Interviewer: The target is a YdhG-like domain-containing protein from Lewinella sp. 4G2, and the binder is a nanobody.

Target sequence: MLMLDQDQVLDEFYQRLPENQQVIALVLRELIHETLPEVKEKISWGSPFFNGKRNICYLWVPSKKNPNNAGELGICFNYAPDIEHGGYLDMADRTRYGCHYFNSAEEIDVEALRDILLKAWAR

Starting nanobody: DVQLVESGGGLVQAGGSLGLSCAASGTIFDYNIMGWYRQAPGKQREMVATSKSYGIPEYADSAKGRFTISRDNAKNTVYLQMNSLKPEDTAVYYCNYQGIDSGPRPVEYWGQGTQVTVSS

Folding the sequences together gives this model.
Amino acid sequence: MLMLDQDQVLDEFYQRLPENQQVIALVLRELIHETLPEVKEKISWGSPFFNGKRNICYLWVPSKKNPNNAGELGICFNYAPDIEHGGYLDMADRTRYGCHYFNSAEEIDVEALRDILLKAWAR
Amino acid sequence: DVQLVESGGGLVQAGGSLGLSCAASGTIFDYNIMGWYRQAPGKQREMVATSKSYGIPEYADSAKGRFTISRDNAKNTVYLQMNSLKPEDTAVYYCNYQGIDSGPRPVEYWGQGTQVTVSS
């Protein structure tokens, strides 16, 4: 029986996050929705994805089984080479997604992310 | 990589029941979605039921009230209990595993499928 409220599924994901990761994630989530009021958010591959005509970005949450030395939480943009981001997004050895990582909510560069979000949306 | 081993398929009369099992091994992620999809002859593959490592399962309308997905996170295994089977449920059932690896990259894995045949 399909009992899912999409808001309930998303709320549960965020509520279960360790406190430091949760604070970063909620600030990013708010910024994405404020910048892109028509964006659709859903859980895909076990994490929050933010979609327009196609996926714009997703939040990546490191855990014990999937650790990351670059930060406590990341935001990854689809088709990052097609976005004019000035090097803000790190491709590492990926060809499609480019990511930026944060250790705290204070590290979030709101102006840079807002600009990248708008450019990703316009594609 | 993640490997998926499915079991439990077979032949059953209409109105009967079958339980499917899918065990995942290899590089397992804390945040994942496991689920069951099916493909009947001449049709596209469709979602039947999914189970996130957290939260409430999701079901296709055709499965609601008849099928139950459950998971054992300690064994990285999902189960699909199928009751009140109909000939229309005849299909190859595929296990699916989705997650984000440490690259990070969204990744998806499929099992080889198990045949379920429901005779009238």
């Amino acid at each position: 029986m399909l009992m899912l409220d999409q808001d309930q599924v998303l709320d549960e994901f965020y509520q279960r996050l360790p406190e430091n990761q949760q604070v970063i994630a909620l600030v990013l989530r708010e910024l994405i929705h404020e910048t892109l009021p028509e964006v659709k958010e859903k859980i895909s591959w076990g994490s929050p994805f933010f979609n327009g005509k196609r996926n714009i970005c997703y939040l990546w949450v490191p855990s014990k089984k999937n650790p990351n030395n670059a930060g406590e939480l990341g935001i990854c943009f689809n088709y990052a080479p097609d976005i004019e981001h000035g090097g803000y997004l790190d491709m590492a050895d990926r060809t499609r997604y480019g990511c930026h990582y944060f250790n705290s909510a204070e590290e979030i560069d709101v102006e840079a992310l807002r600009d990248i979000l708008l450019k990703a949306w316009a594609r | 990589d993640v490997q998926l081993v499915e079991s439990g398929g077979g032949l059953v009369q209409a109105g009967g029941s079958l339980g499917l099992s899918c065990a995942a091994s290899g590089t397992i992620f804390d945040y994942n979605i496991m689920g069951w999809y099916r493909q009947a002859p001449g049709k596209q593959r469709e979602m039947v039921a999914t189970s996130k490592s957290y939260g409430i399962p999701e079901y296709a309308d055709s499965a609601k009230g008849r099928f139950t997905i459950s998971r054992d996170n300690a064994k990285n295994t999902v189960y699909l209990q199928m009751n009140s089977l109909k000939p229309e449920d005849t299909a190859v059932y595929y296990c699916n595993y989705q997650g984000i690896d440490s690259g990070p990259r969204p990744v998806e894995y499929w099992g080889q499928g198990t045949q379920v045949t429901v005779s009238s």

Where do they meet?

Designer: The target's site spans a helix bearing V9, F13 and R16, a hydrophobic patch around W45, Y58 and W60, and polar loops carrying S63, K65, D93 and R94. Every structure and change in binding here is a prediction, not a measurement. Numbering runs sequentially along each chain, without an antibody scheme. Each round mutates the template, the best nanobody so far.

Interviewer: What does I33T do in CDR1, where the isoleucine rests on the target's W45 and G46?

Designer: It ranks worse, so I33 stays. Threonine hydrogen-bonds to the G46 backbone but gives up the packing, apparently a poor trade in this template.

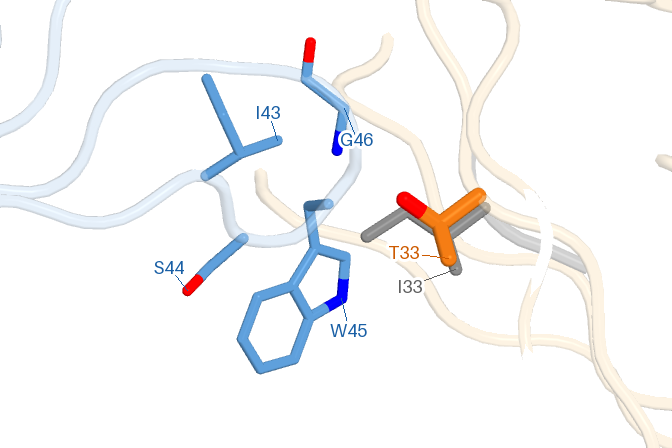
I33T near target I43, S44, W45 and G46, with the old side chain gray, the new one orange and target residues blue. In every panel, a dashed line is a polar contact in that particular model; the text goes by what most predictions agree on, which may be fewer bonds.

Interviewer: And G99A/G103N in CDR3? G99 grazes target W45, while G103 makes a backbone hydrogen bond to target R94.

Designer: Predicted binding is improved, and this becomes the template. A99 still hardly meets W45. N103 keeps the backbone bond, packs against R94 and adds side-chain hydrogen bonds to target D93 and R94. An amide can both donate and accept, which suits that charged pair, though neither mutation is isolated here.

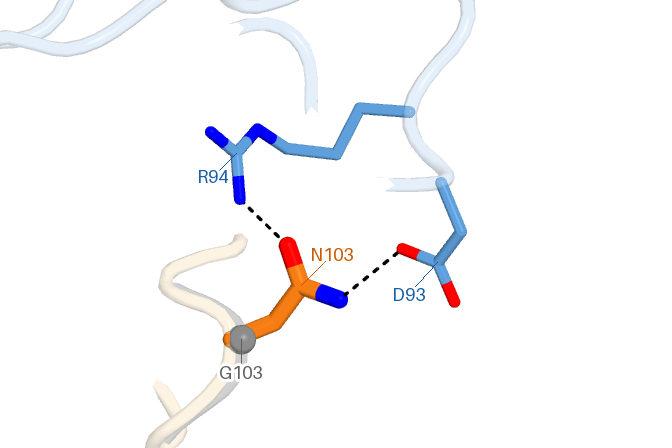
G103N beside target D93 and R94.

Interviewer: In CDR2, K52 lies against target V9 and I43. How does K52F fare?

Designer: It ranks far worse and is dropped. No reliable pose emerges, so contacts cannot explain why phenylalanine fares badly beside these hydrophobic neighbors.

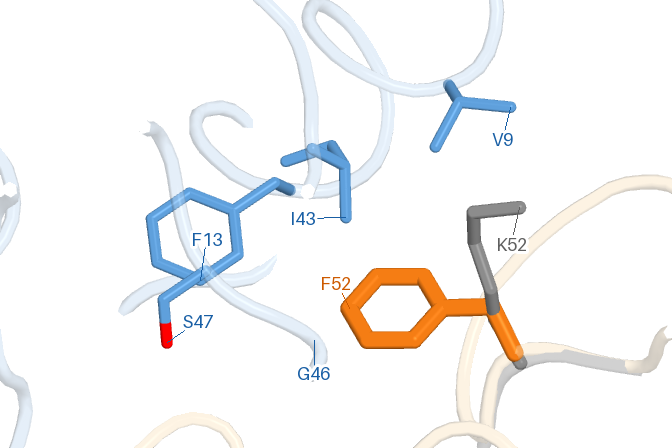
K52F laid onto the template's pose, with target V9, F13 and I43.

Interviewer: What about I33T/Y54F/N103G? I33 and N103 have the contacts you describe, and Y54 in CDR2 touches target E12, F13, R16 and G46, hydrogen-bonding to the G46 backbone.

Designer: The calculation strongly disfavors it and cannot place the nanobody with confidence. Removing the tyrosine hydroxyl and the asparagine amide may cost hydrogen bonds, but the mutations' effects cannot be separated.

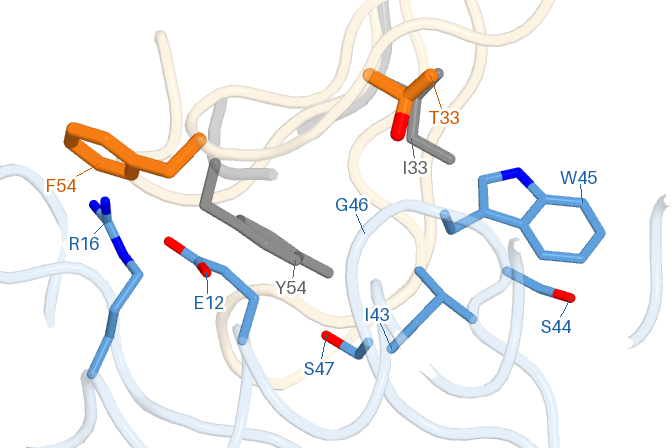
Y54F and I33T overlaid on the template's pose, near target E12, R16, W45 and G46.

Interviewer: Suppose that same tyrosine alone changes, as Y54D?

Designer: Predicted affinity is much lower, with no dependable structure. Aspartate lacks the ring that lies along the target helix and would bring negative charge near target E12. Either could contribute.

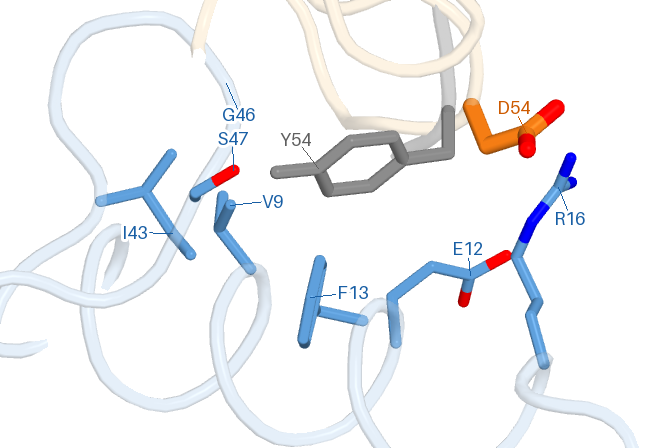
Y54D on the template's pose, among target E12, F13, R16 and G46.

Interviewer: D101 in CDR3 hydrogen-bonds through its backbone to target W60. What happens with D101N?

Designer: It is expected to reduce affinity sharply, and the pose becomes uncertain. Asparagine could make the same backbone bond, so that contact does not explain it. Perhaps the carboxylate helps shape the loop.

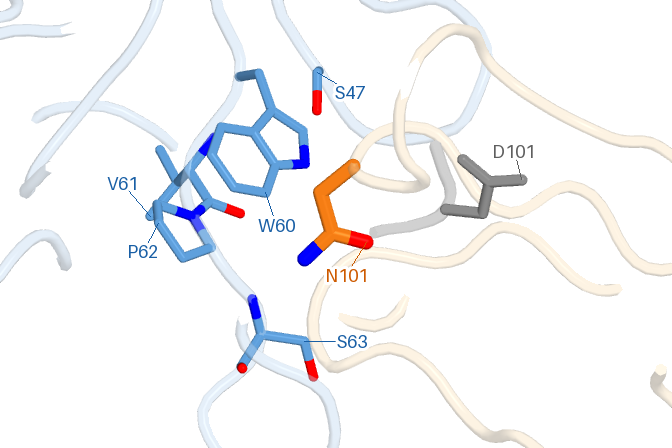
D101N superimposed on the template's pose, near target W60, V61 and S63.

Interviewer: How about F29L/N32E/I33L in CDR1? F29 leans on target S63 and N66, N32 brushes G46, and I33 covers W45 and G46.

Designer: That ranks far worse, without a trustworthy pose. A new charge and a differently branched side chain may fit poorly near target G46, but no single mutation can be blamed.

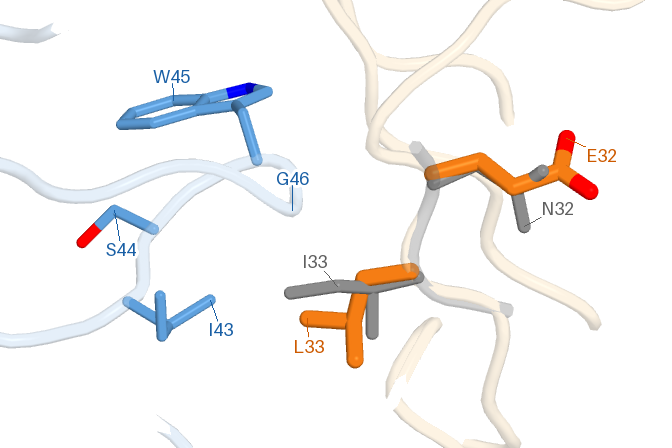
I33L and N32E on the template's pose, facing target W45 and G46.

Interviewer: Nearby, D30 packs against target S63 and hydrogen-bonds to it and to the K64 backbone. What does D30N give?

Designer: Predicted binding is greatly reduced, and no clear arrangement is found. Asparagine is nearly the same size, which suggests that the negative charge matters beside the target's K64 and K65.

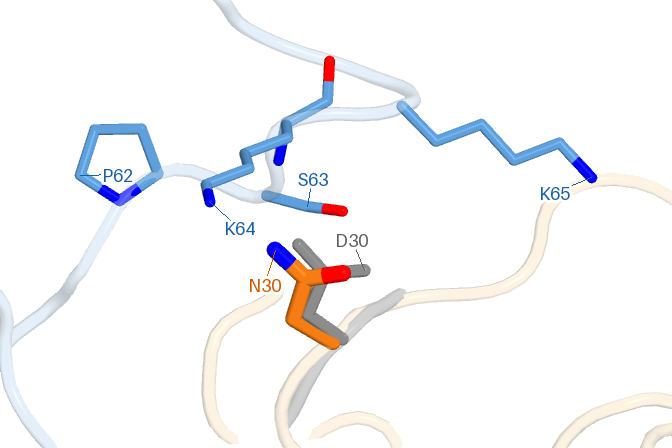
D30N laid onto the template's pose, beside target S63, K64 and K65.

Interviewer: Take I56R/Q98Y/P106V. I56 in CDR2 touches target Q8; in CDR3, Q98 meets target W45, and P106 meets W45 and Y97.

Designer: It is heavily disfavored by the calculation, leaving the pose unresolved. Tyrosine might crowd W45, and losing proline might loosen CDR3, though the arginine could also be responsible.

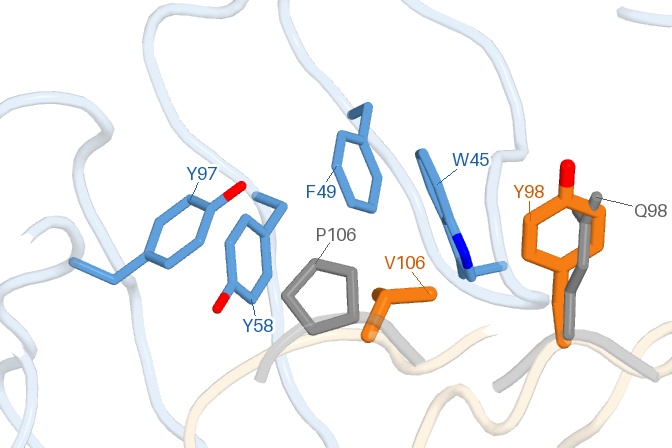
P106V and Q98Y overlaid on the template's pose, with target W45, F49, Y58 and Y97.

Interviewer: S102 in CDR3 hydrogen-bonds to the backbone of target N66 and, through its own backbone, to N68. What of S102P?

Designer: Predicted affinity is far lower, with no credible placement. Proline has neither a hydroxyl nor a backbone NH and restricts the chain's geometry, so it plausibly disrupts those bonds.

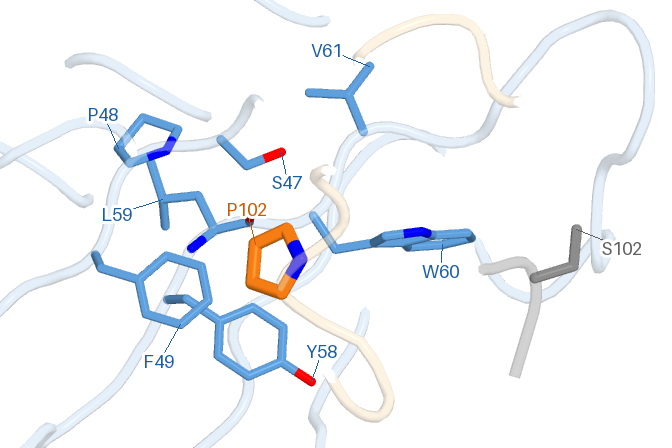
S102P on the template's pose, near target F49, Y58 and W60.

Interviewer: And F29S, replacing the CDR1 ring that sits against target S63 and N66?

Designer: It ranks better and is carried forward. Serine makes no lasting target contact, and the binder's T27 and I28 also let go of N66. Elsewhere, I56 gains packing with target L4, and P106 with target F49. Releasing this edge may let the other loops settle, although the contacts give no firm explanation.

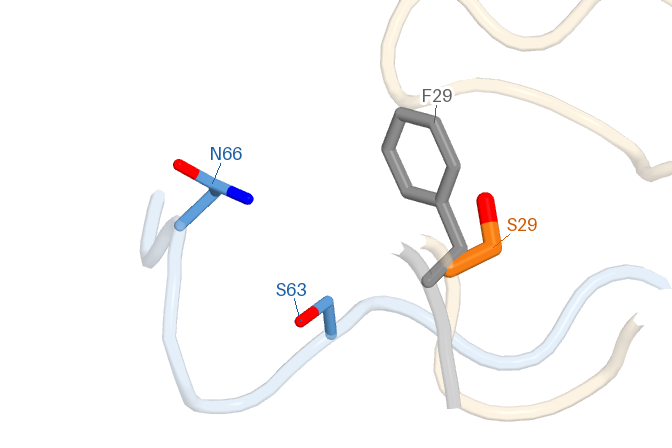
F29S with target S63 and N66.

Interviewer: What does I33T/K52F/I56P do? In this template, I33 contacts target W45 and G46, K52 contacts V9, and I56 contacts L4.

Designer: It is expected to enhance affinity and becomes the template. T33 bonds to the G46 backbone, F52 packs against target V9 and I43, and P56 against Q8 and V9. The binder's D30 gains a salt bridge to target K65, and E58 a hydrogen bond to target Q6, while Y54 keeps only target R16.

I33T and K52F each rank worse alone in earlier templates, so context matters. Proline may reshape CDR2 to accommodate the ring, but I56P is never isolated, and S29 is now present too.

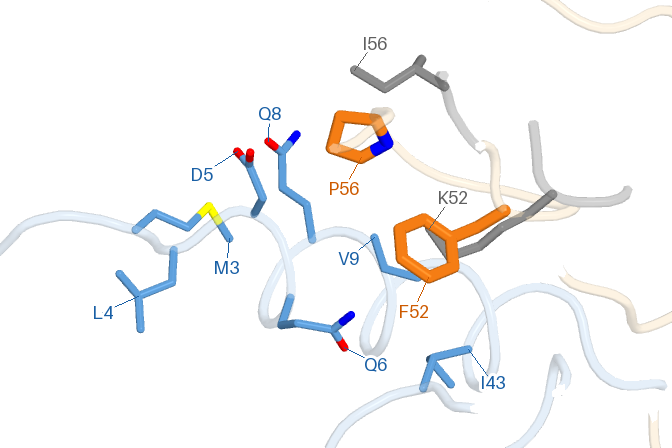
I56P and K52F near target L4, Q8, V9 and I43.

Interviewer: Consider Y31I/P106I. Y31 in CDR1 nestles against target F13, L17 and V61, and P106 against W45, Y58 and Y97.

Designer: The pair ranks far worse. I31 keeps F13 and V61 but exchanges L17 for G46, while I106 exchanges Y58 for F49. Backbone hydrogen bonds from P104 to target Y58 and from V107 to target W45 disappear. Hydrophobicity alone seems insufficient: the tyrosine's reach, the proline's rigidity or both may be needed.

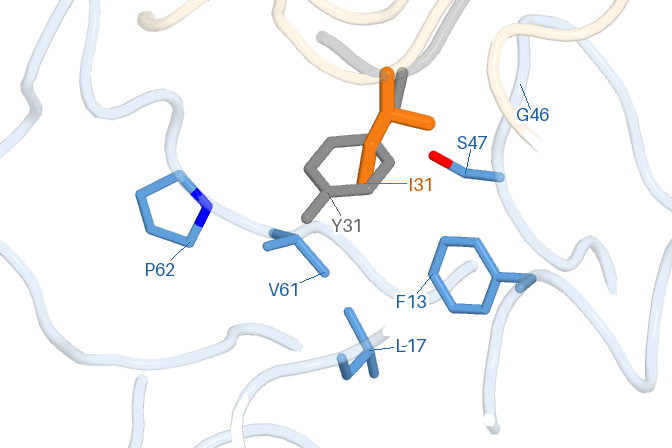
Y31I among target F13, L17, G46 and V61.

Interviewer: What about P56Y/P104G? P56 sits on target Q8 and V9, and P104 on target W60, C99 and Y101, with its backbone bonded to Y58.

Designer: Predicted binding is reduced by a wide margin. Y56 only skims target V9 and E12. G104 retains the backbone bond but none of the packing, and the hydrogen bonds from D101 to target W60 and N103 to target D93 vanish. Either proline may supply both a snug surface and a loop shape that positions its neighbors.

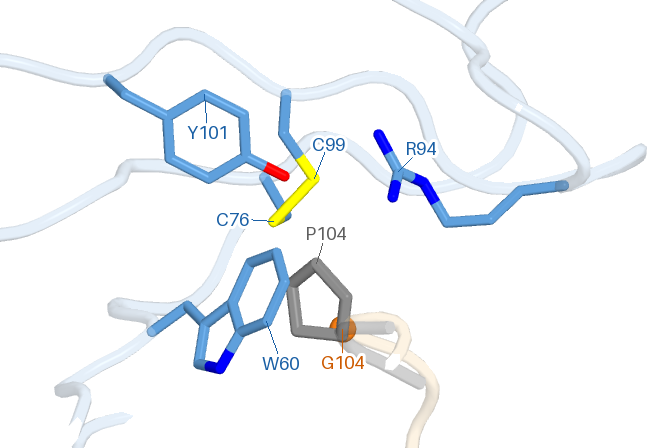
P104G beside target W60, C99 and Y101.

Interviewer: Y54 now touches just the target's R16. How does Y54G come out?

Designer: Predicted affinity is much lower, and the complex has no convincing pose. The ring's contact with R16 may matter considerably, or glycine may make CDR2 too flexible.

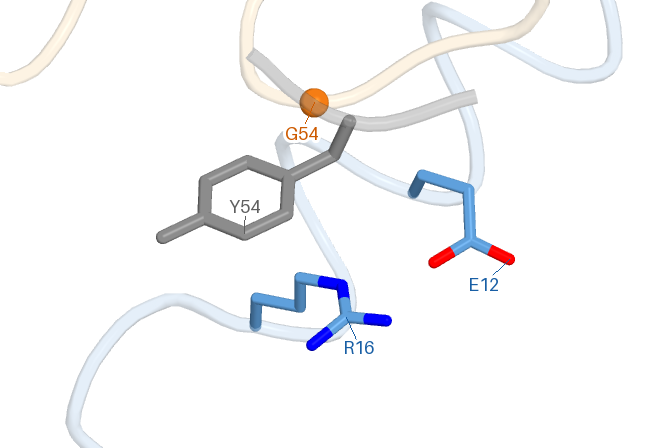
Y54G superimposed on the template's pose, with target E12 and R16.

Interviewer: And N103G/R105W? Both CDR3 residues lie against target R94, and N103 hydrogen-bonds to it and to D93.

Designer: It ranks worse, so the template stands. W105 packs against target R94 and Y97, while G103 keeps only the backbone bond to R94. The added aromatic surface apparently fails to make up for the amide's lost bonds.

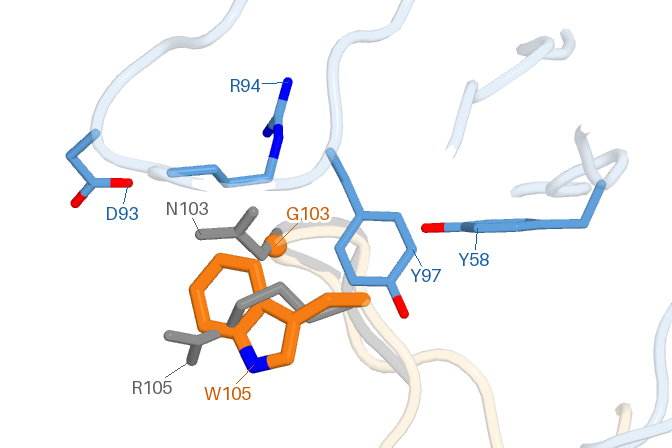
N103G and R105W with target D93, R94 and Y97.

Interviewer: What follows from D30F/Y31K/D101N? D30 engages target S63, K64 and K65, Y31 meets F13, L17 and V61, and D101 bonds to W60.

Designer: The calculation strongly disfavors it and yields no reliable pose. It removes negative charges that earlier rounds suggest are important and would put lysine against a hydrophobic patch. Any of these could hurt.

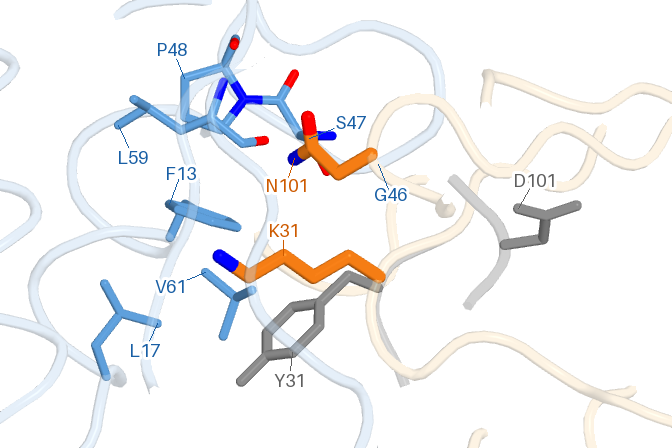
Y31K and D101N laid onto the template's pose, near target F13, L17 and V61.

Interviewer: Which design ranks best overall?

Designer: The one carrying F29S/I33T/K52F/I56P/G99A/G103N. It ranks far better than the start, and its interface is predicted with confidence.

Its sequence: DVQLVESGGGLVQAGGSLGLSCAASGTISDYNTMGWYRQAPGKQREMVATSFSYGPPEYADSAKGRFTISRDNAKNTVYLQMNSLKPEDTAVYYCNYQAIDSNPRPVEYWGQGTQVTVSS

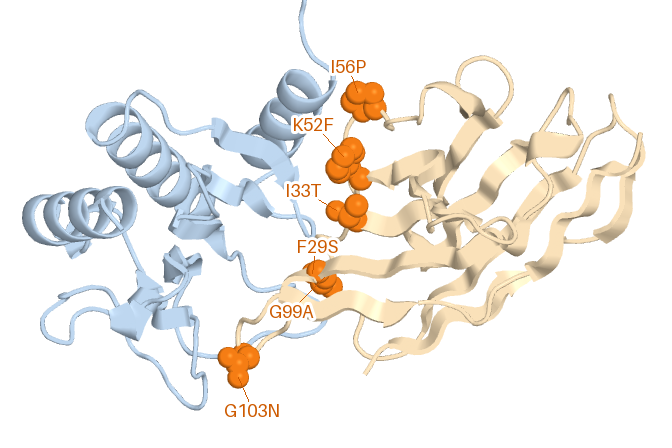
The final complex, with the target pale blue, the binder pale orange and side chains that differ from the start as orange spheres.

Interviewer: So what does this target want from a binder?

Designer: The predictions favor a CDR3 that lays I100, P104 and P106 over the target's aromatic W45, Y58 and W60, secured by backbone hydrogen bonds. They also favor aspartate at binder position 101, serine at 102, and an amide at 103 facing target D93 and R94.

In CDR1, they favor an acid at 30 beside the target's lysines, an aromatic at 31 against its hydrophobic side chains, and serine over phenylalanine at 29. In CDR2, they favor tyrosine at 54, with F52 and P56 against the target helix, introduced together with T33.

They argue against neutralizing D30 or D101, removing the ring at 54, putting proline at 102, or making I33T or K52F alone. Replacing Y31 or the interface prolines is also disfavored, though that evidence comes only from combined mutations.